Shaping a nanobody against a Gordonia transposase family protein

A methionine, the very first residue of the target chain, lies at this binding site, beside a largely hydrophobic stretch of strands and a leucine- and glycine-rich loop. The target is a transposase family protein from Gordonia alkanivorans, possibly one domain of it, and the binder is a nanobody. All structures and binding effects described here are computed, not measured.

Target sequence: MLKIENLVVLGVGVEDDDDGQLLVVSVRAKRGQDSRCPHCRRRRPGYDRSHHPRRWRHLDLGGMRCYLQGHIGRVDCSLHGVVTEHVPWARPAAKMTRRFDDTVAWLAA

Starting nanobody: QVQLQESGGGLVQAGGSLRLSCAVSGIDDDYYISYWYRQAPGKQRELVAIIFSNGLEAYADSAKGRFTISRDNTKNTVYLQMDNLKPEDTAVYYCNANDNYESYWGQGTQVTVSS

Predicted starting complex, target first:
């Protein structure tokens, strides 16, 4: 359905905001793909976790805006220090999923 | 050609139940998202429920706890079970299917809930 590797869907919800209805898909990294340094991609000890989930804009589904939502934290990498863990579905610091960014780039070409 | 045909609408007393059906034809596999929307007079069309091809489902707040979307892939039919109906549920209900390329709509079925 979402066609994103190393992702586990935990649930789906419908929300409303000022612009109408939107879809929220709750996700986590597949076991073994969580708690990784984004630079060396190795599993590292957890340092902390966010109290609030983050959201990433995904491709629209059925004409509805769609966000992925998940909790991420930082890891203590012996090589790279305390860094935000790798997120399989998004580039570092991105507010959109990789699929969303790739689709926009295709349309602009 | 994809065709969606709703049925099961009608007049019902408040607190009653209805089951809507949407027969889907012309899609060769079961890889499509199904939706139930509704539109009351003078209002914008709103989502009621959605079901993904993998069986995950979600509901608008107005439907949670009262409505259940389901899908029978052997019959290519999507259902909306509506329980504890209220007058504010009065609307034309539309099914929709989305297959990565196009969005297909049925013609709608009227649901009227009297007090």
């Amino acid at each position: 359905m979402l066609k994103i590797e190393n992702l586990v869907v935990l649930g789906v919800g419908v929300e409303d905001d000022d612009d109408g209805q939107l879809l929220v898909v709750s996700v986590r990294a597949k076991r073994g793909q969580d708690s990784r340094c984004p630079h060396c991609r190795r599993r590292r000890p957890g340092y902390d976790r966010s109290h609030h989930p983050r959201r990433w804009r995904h491709l629209d589904l059925g004409g509805m805006r769609c966000y992925l939502q998940g909790h991420i934290g930082r890891v203590d990498c012996s090589l790279h220090g305390v860094v935000t863990e790798h997120v399989p579905w998004a580039r570092p610091a991105a507010k959109m999923t990789r699929r969303f960014d790739d689709t926009v780039a295709w349309l602009a070409a | 050609q994809v065709q969606l045909q709703e049925s099961g609408g009608g007049l019902v007393q408040a607190g009653g139940s209805l089951r809507l059906s949407c027969a889907v034809s012309g899609i060769d596999d079961d890889y499509y998202i199904s939706y139930w929307y509704r539109q009351a007079p003078g209002k914008q069309r709103e989502l009621v429920a959605i079901i993904f091809s993998n069986g995950l489902e979600a509901y608008a707040d107005s439907a949670k706890g009262r409505f259940t979307i389901s899908r029978d892939n052997t019959k290519n039919t999507v259902y909306l079970q509506m329980d504890n109906l209220k007058p504010e549920d009065t609307a034309v209900y539309y099914c929709n299917a989305n297959d990565n390329y196009e969005s297909y709509w049925g013609q709608g079925t009227q649901v009227t809930v009297s007090s």

Residues are numbered sequentially along each chain, not by an antibody scheme. Every substitution is in the binder, and each step is compared with the parent sequence, the best design up to that point.

Step 1. What does F52G, in CDR2, do?

Prediction: Affinity is lower. F52 rests against target M1, V12, L23 and L61, whereas the glycine variant has no reliable placement. Removing the ring probably leaves this hydrophobic patch uncovered.

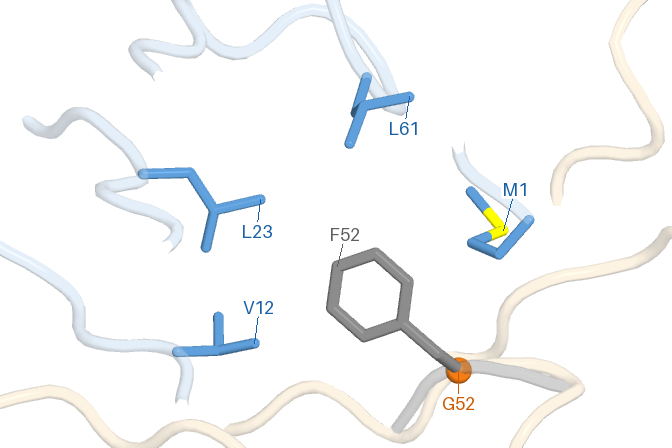
F52G, laid onto the earlier pose, near target M1, V12, L23 and L61, with the old side chain gray, the new one orange and target residues blue. Each close-up shows one of several predicted models, with close polar atoms joined by dashes; the description keeps to bonds found in a majority of the models.

Step 2. How does F52H fare?

Prediction: It is deleterious, and the binding mode is again uncertain. Histidine keeps a ring but brings polar nitrogens, plausibly a poor match for the nonpolar side chains around F52.

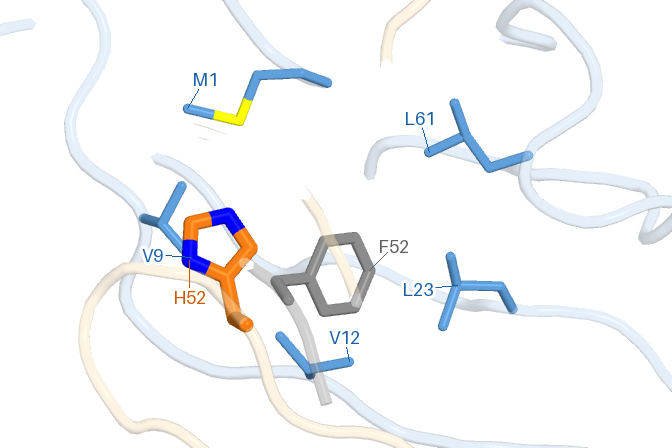
F52H with target M1, V9, V12, L23 and L61.

Step 3. What about F52M?

Prediction: Affinity is much higher. The pose shifts, and M52 lies against target V9 and V12, giving up the ring's other partners. Binder D29 gains a salt bridge to target K3, Y35 reaches target L61, and I33 trades target M1 for L2. A flexible hydrophobic chain may let the whole binder settle better. This becomes the parent sequence.

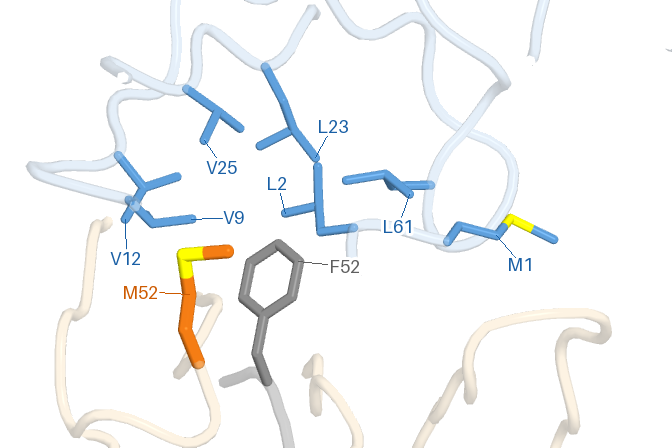
F52M with target M1, L2, V9, V12, L23, V25 and L61.

Step 4. What follows from L56E and A58H in CDR2 with Y101L in CDR3?

Prediction: The set is strongly deleterious, and no dependable pose emerges. In the parent, L56 covers target V9, L10 and G11, A58 sits against V12 and G13, and Y101 only grazes M1. Charge or bulk against the strand could be responsible, but the effects cannot be separated.

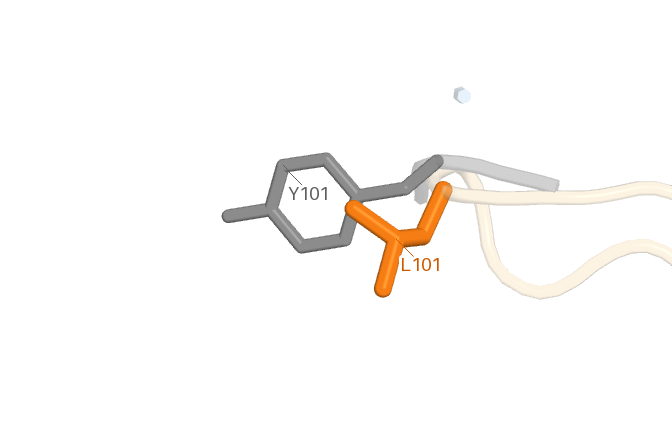
Y101L, laid onto the earlier pose, with no target residue close enough to draw.

Step 5. How do I50W and L56Q in CDR2 fare together with Y101M?

Prediction: Affinity is far lower, with the docking unresolved. I50 fits against target V12 and L23, where tryptophan may be too large, though the other two substitutions could contribute.

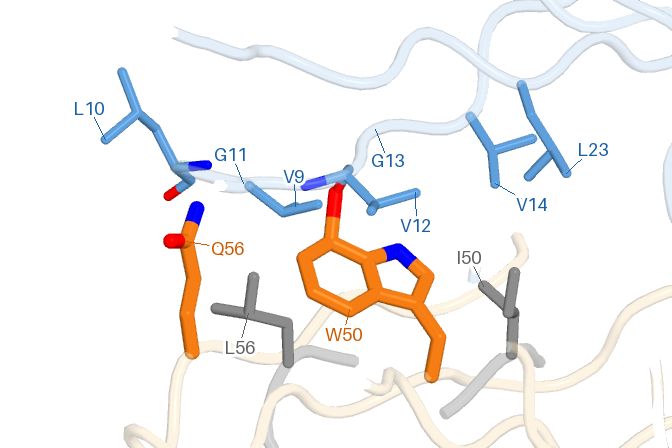
L56Q and I50W with target V9 through V14 and L23.

Step 6. What happens with Y31N and Y35V in CDR1 plus A58G?

Prediction: The combination is beneficial. N31 brushes target K3, where Y31 had no lasting contact. V35 and G58 keep only glancing contacts in place of packing on the target's L61–G62 loop and V12–G13 strand segment. Binder I33 gains target M1 and L61, and N98 gains L61. However, binder Y37 and N100 lose hydrogen bonds to the target backbone, and M52 leaves target V9. Smaller side chains may let their neighbours approach, but no single substitution can be credited. All three enter the parent sequence.

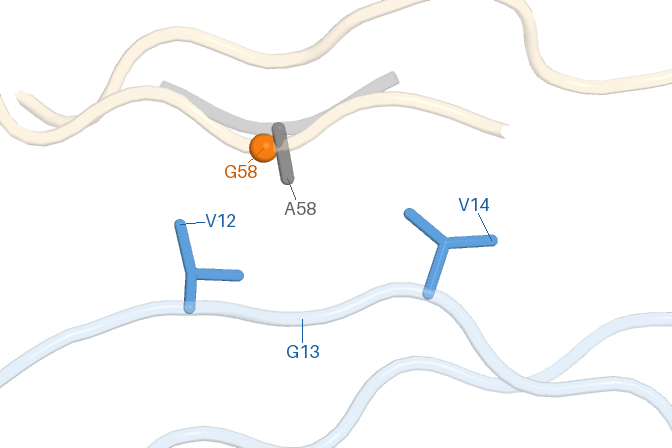
A58G with target V12, G13 and V14.

Step 7. What is the effect of I33Y in CDR1?

Prediction: Affinity is lower. Tyrosine keeps isoleucine's contacts with target M1 and L61 and adds a hydrogen bond to the G62 backbone. Binder Y37 and N100 also gain hydrogen bonds, while N98 loses target L61. The ring may crowd the loop, but the contacts do not clearly explain the decline.

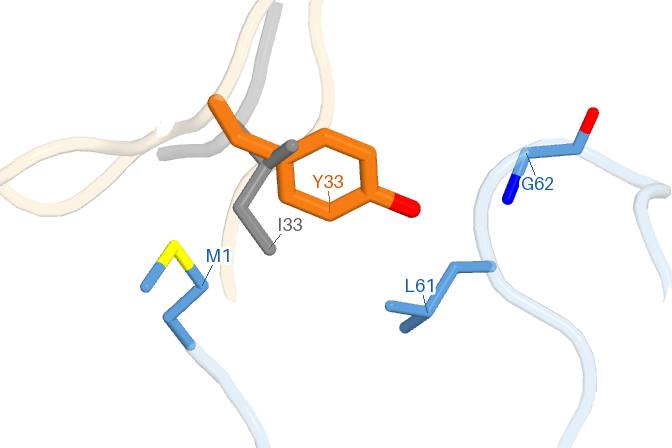
I33Y with target M1, L61 and G62.

Step 8. What does Y59M, in CDR2, do?

Prediction: It is neutral. Both side chains only skim target V14, suggesting that the ring contributes little. Binder M52 regains target V9 as I33 loses M1, and the parent sequence stays.

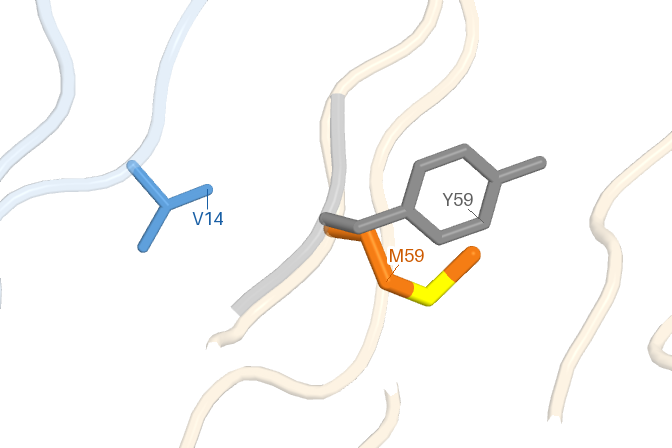
Y59M with target V14.

Step 9. How does Y59W fare with N98G and N100L in CDR3?

Prediction: The trio is strongly deleterious. W59 still just skims target V14. Glycine gives up N98's packing on target L61 and its hydrogen bond to the G62 backbone. L100 trades contacts with target M1 and K3, including a hydrogen bond, for packing on L2, H58 and L61. Binder Y37 and Y101 gain bonds to target G62 and R99, respectively, while L56 loses L10. Losing the two asparagines' polar contacts is a plausible cause, though neither is tested alone.

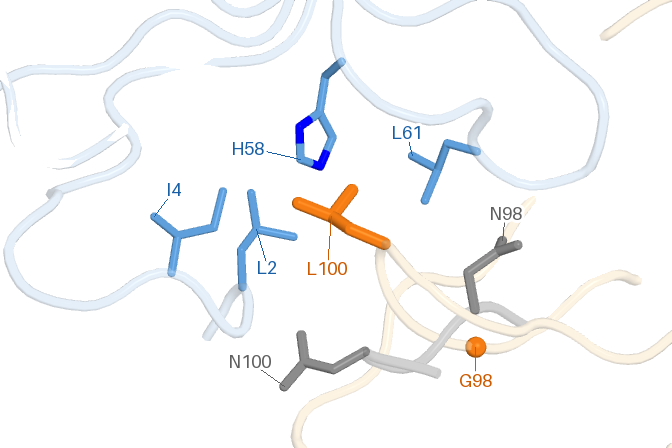
N100L and N98G, with the old binder laid onto the new pose, near target L2, I4, H58 and L61.

Step 10. What does L56Q do by itself?

Prediction: Affinity is about the same. Glutamine keeps target L10 and G11 and lets go of V9, so this position appears to accept an uncharged polar chain. That makes L56Q a less likely culprit in step 5, although the parent differed then. L56 stays.

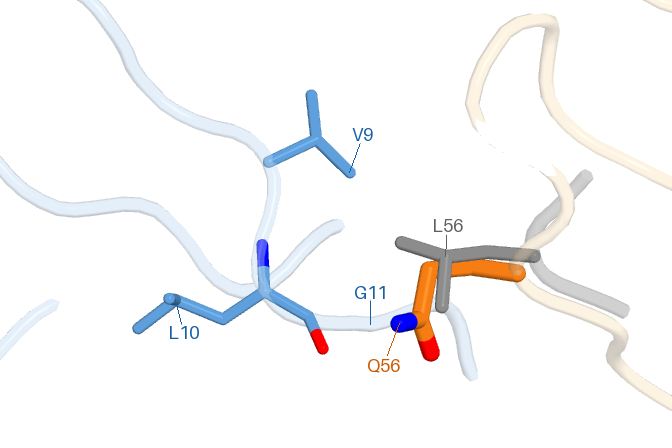
L56Q with target V9, L10 and G11.

Step 11. What about Y59D?

Prediction: Affinity is much lower, and the binder has no well-defined position. Losing tyrosine's faint contact with target V14 hardly explains this, since methionine is tolerated. The negative charge may be at fault, as binder D61 already lies close to target D16.

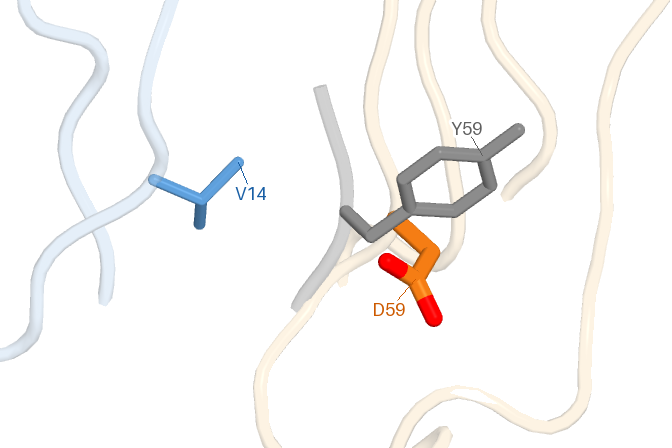
Y59D, laid onto the earlier pose, with target V14.

Step 12. How does G58L fare?

Prediction: It is strongly deleterious, leaving the complex without a trustworthy model. G58 sits just off target V12 and V14, and the gap is probably too narrow for leucine.

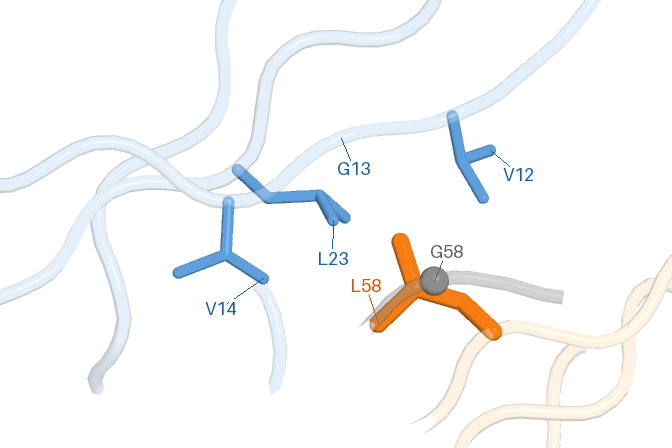
G58L with target V12, G13, V14 and L23.

Step 13. And G58A?

Prediction: This one is neutral. The methyl group restores packing on target V12 and G13, so there seems to be room for a very small side chain. The result also suggests that the gain in step 6 owes more to the CDR1 substitutions. G58 stays.

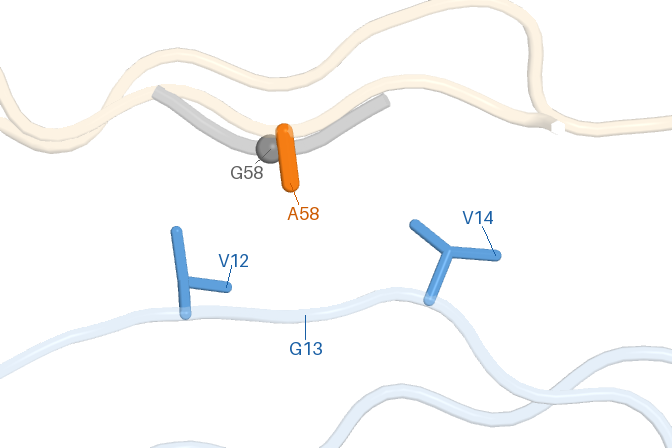
G58A with target V12, G13 and V14.

Step 14. What comes of combining I50G, L56F and G58L?

Prediction: Affinity is far lower, and no credible pose is found. G58L alone does comparable damage. Stripping I50 from target V12 and L23, or setting a ring against V9, L10 and G11, therefore cannot be judged separately.

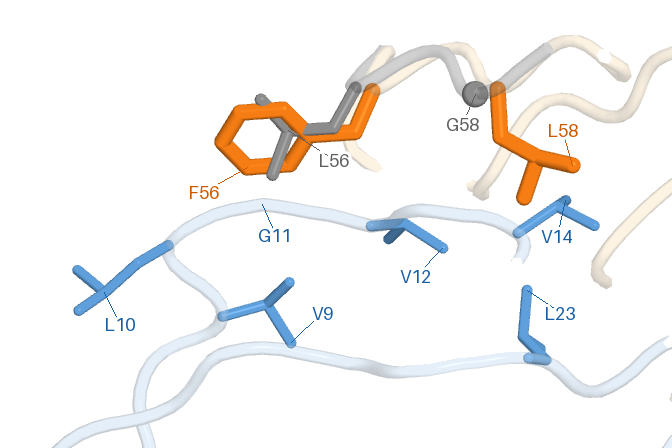
L56F and G58L with target V9, L10, G11, V12, V14 and L23.

Step 15. What does D99H, in CDR3, do?

Prediction: Affinity is higher. D99 grazes target M1, and H99 makes no persistent contact. Yet binder Y37 recovers its hydrogen bond to the target G62 backbone, and M52 and N54 close onto target M1. The benefit looks indirect, perhaps through CDR3 shape or the removal of a negative charge. D99H joins the parent sequence.

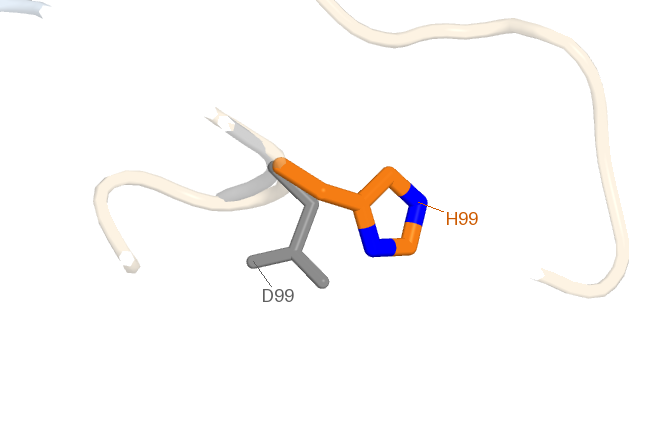
D99H, with no target residue close enough to draw.

Step 16. How does Y59M fare in this parent?

Prediction: It is neutral again. Methionine, like tyrosine, makes only marginal contact with target V14, so there is apparently little to gain or lose.

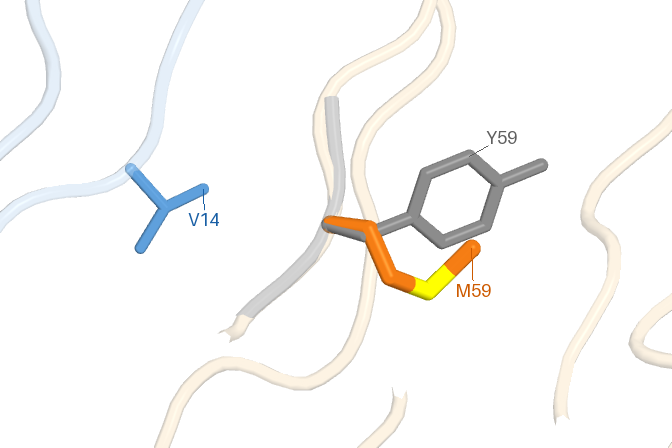
Y59M with target V14.

Step 17. What is the effect of S53R in CDR2?

Prediction: Affinity is lower. Serine and arginine both merely brush target M1, so the contacts offer no explanation. A long cation may be unwelcome near the target's amino terminus and K3.

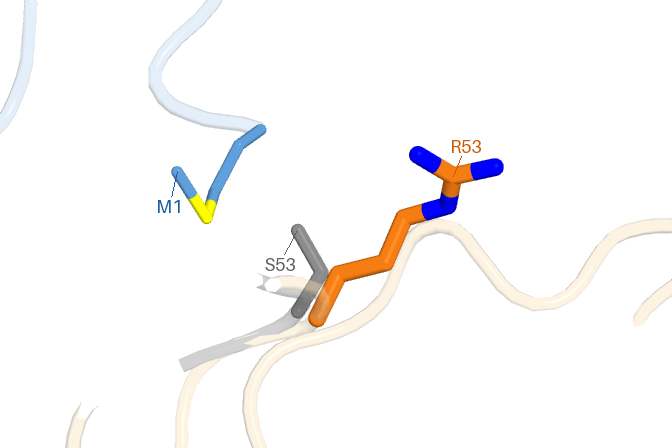
S53R with target M1.

Step 18. What does Y59W do by itself?

Prediction: Affinity is essentially unchanged. The larger ring still only skims target V14, while binder M52 picks up V9. This points toward the CDR3 substitutions as the problem in step 9. Y59 stays.

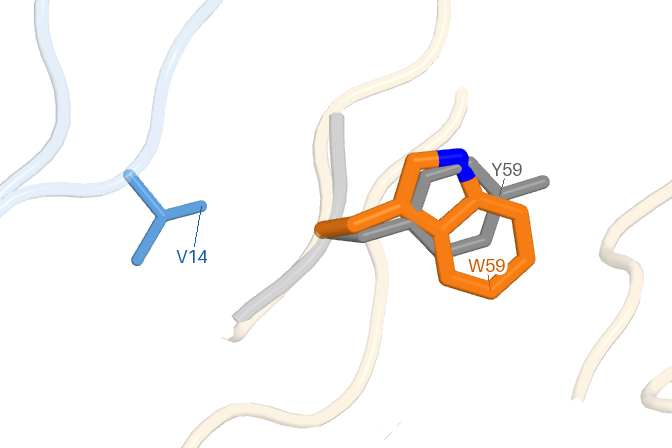
Y59W with target V14.

Step 19. What does Y101L do by itself?

Prediction: It is deleterious. In this parent, Y101 nestles among target L2, H58, L59, L61 and R99, and forms hydrogen bonds to H58 and the L2 backbone. Leucine touches only target K3, and binder Y37 loses its bond to target G62. Tyrosine probably suits this pocket because it offers both a broad ring and a hydroxyl.

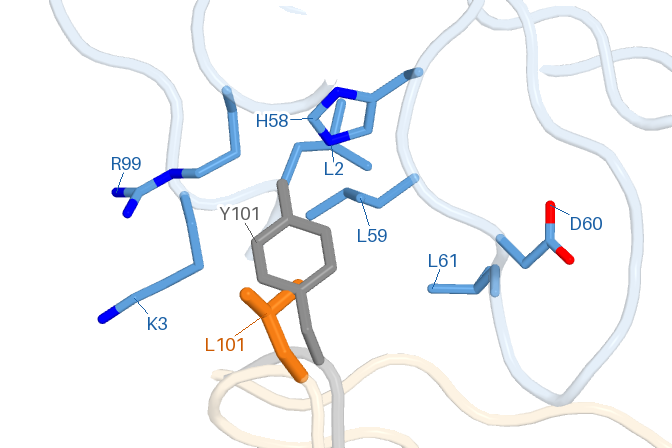
Y101L with target L2, K3, H58, L59, D60, L61 and R99.

The best design is the one from step 15, carrying Y31N, Y35V, F52M, A58G and D99H. Its predicted affinity is much higher than that of the starting nanobody, and its interface is modelled with confidence.

Final nanobody: QVQLQESGGGLVQAGGSLRLSCAVSGIDDDNYISVWYRQAPGKQRELVAIIMSNGLEGYADSAKGRFTISRDNTKNTVYLQMDNLKPEDTAVYYCNANHNYESYWGQGTQVTVSS

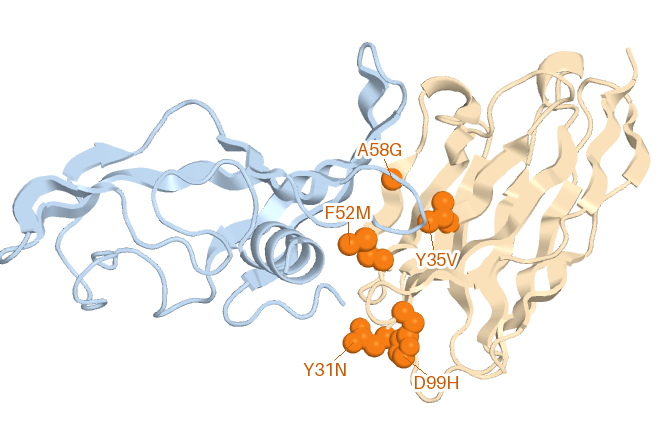
The whole final complex, with the target pale blue, the binder pale orange and the side chains that differ from the start as orange spheres.

What does this target want from a binder? Along its strands, the predictions favor moderately sized hydrophobic side chains. Binder M52 covers target M1, V12 and V25, I50 covers V12 and L23, and framework L47 meets V14 and M64. Binder position 56 can be leucine or glutamine, while position 58 should stay as small as glycine or alanine.

Around the target's amino terminus and L61–G62 loop, the predictions favor packing combined with hydrogen bonds. Binder I33 and N98 lean on target L61, Y37 bonds to the G62 backbone, N31 to the M1 backbone and N100 to K3. Binder Y101 fills the pocket by target L2 and H58. Histidine is preferred to aspartate at binder position 99, despite making no steady contact.

In the binder, the predictions argue against glycine or histidine at 52, tyrosine at 33, arginine at 53, leucine at 58 or 101, and replacing both N98 and N100 with glycine and leucine. Position 59 accepts tyrosine, methionine or tryptophan, but aspartate there is best avoided.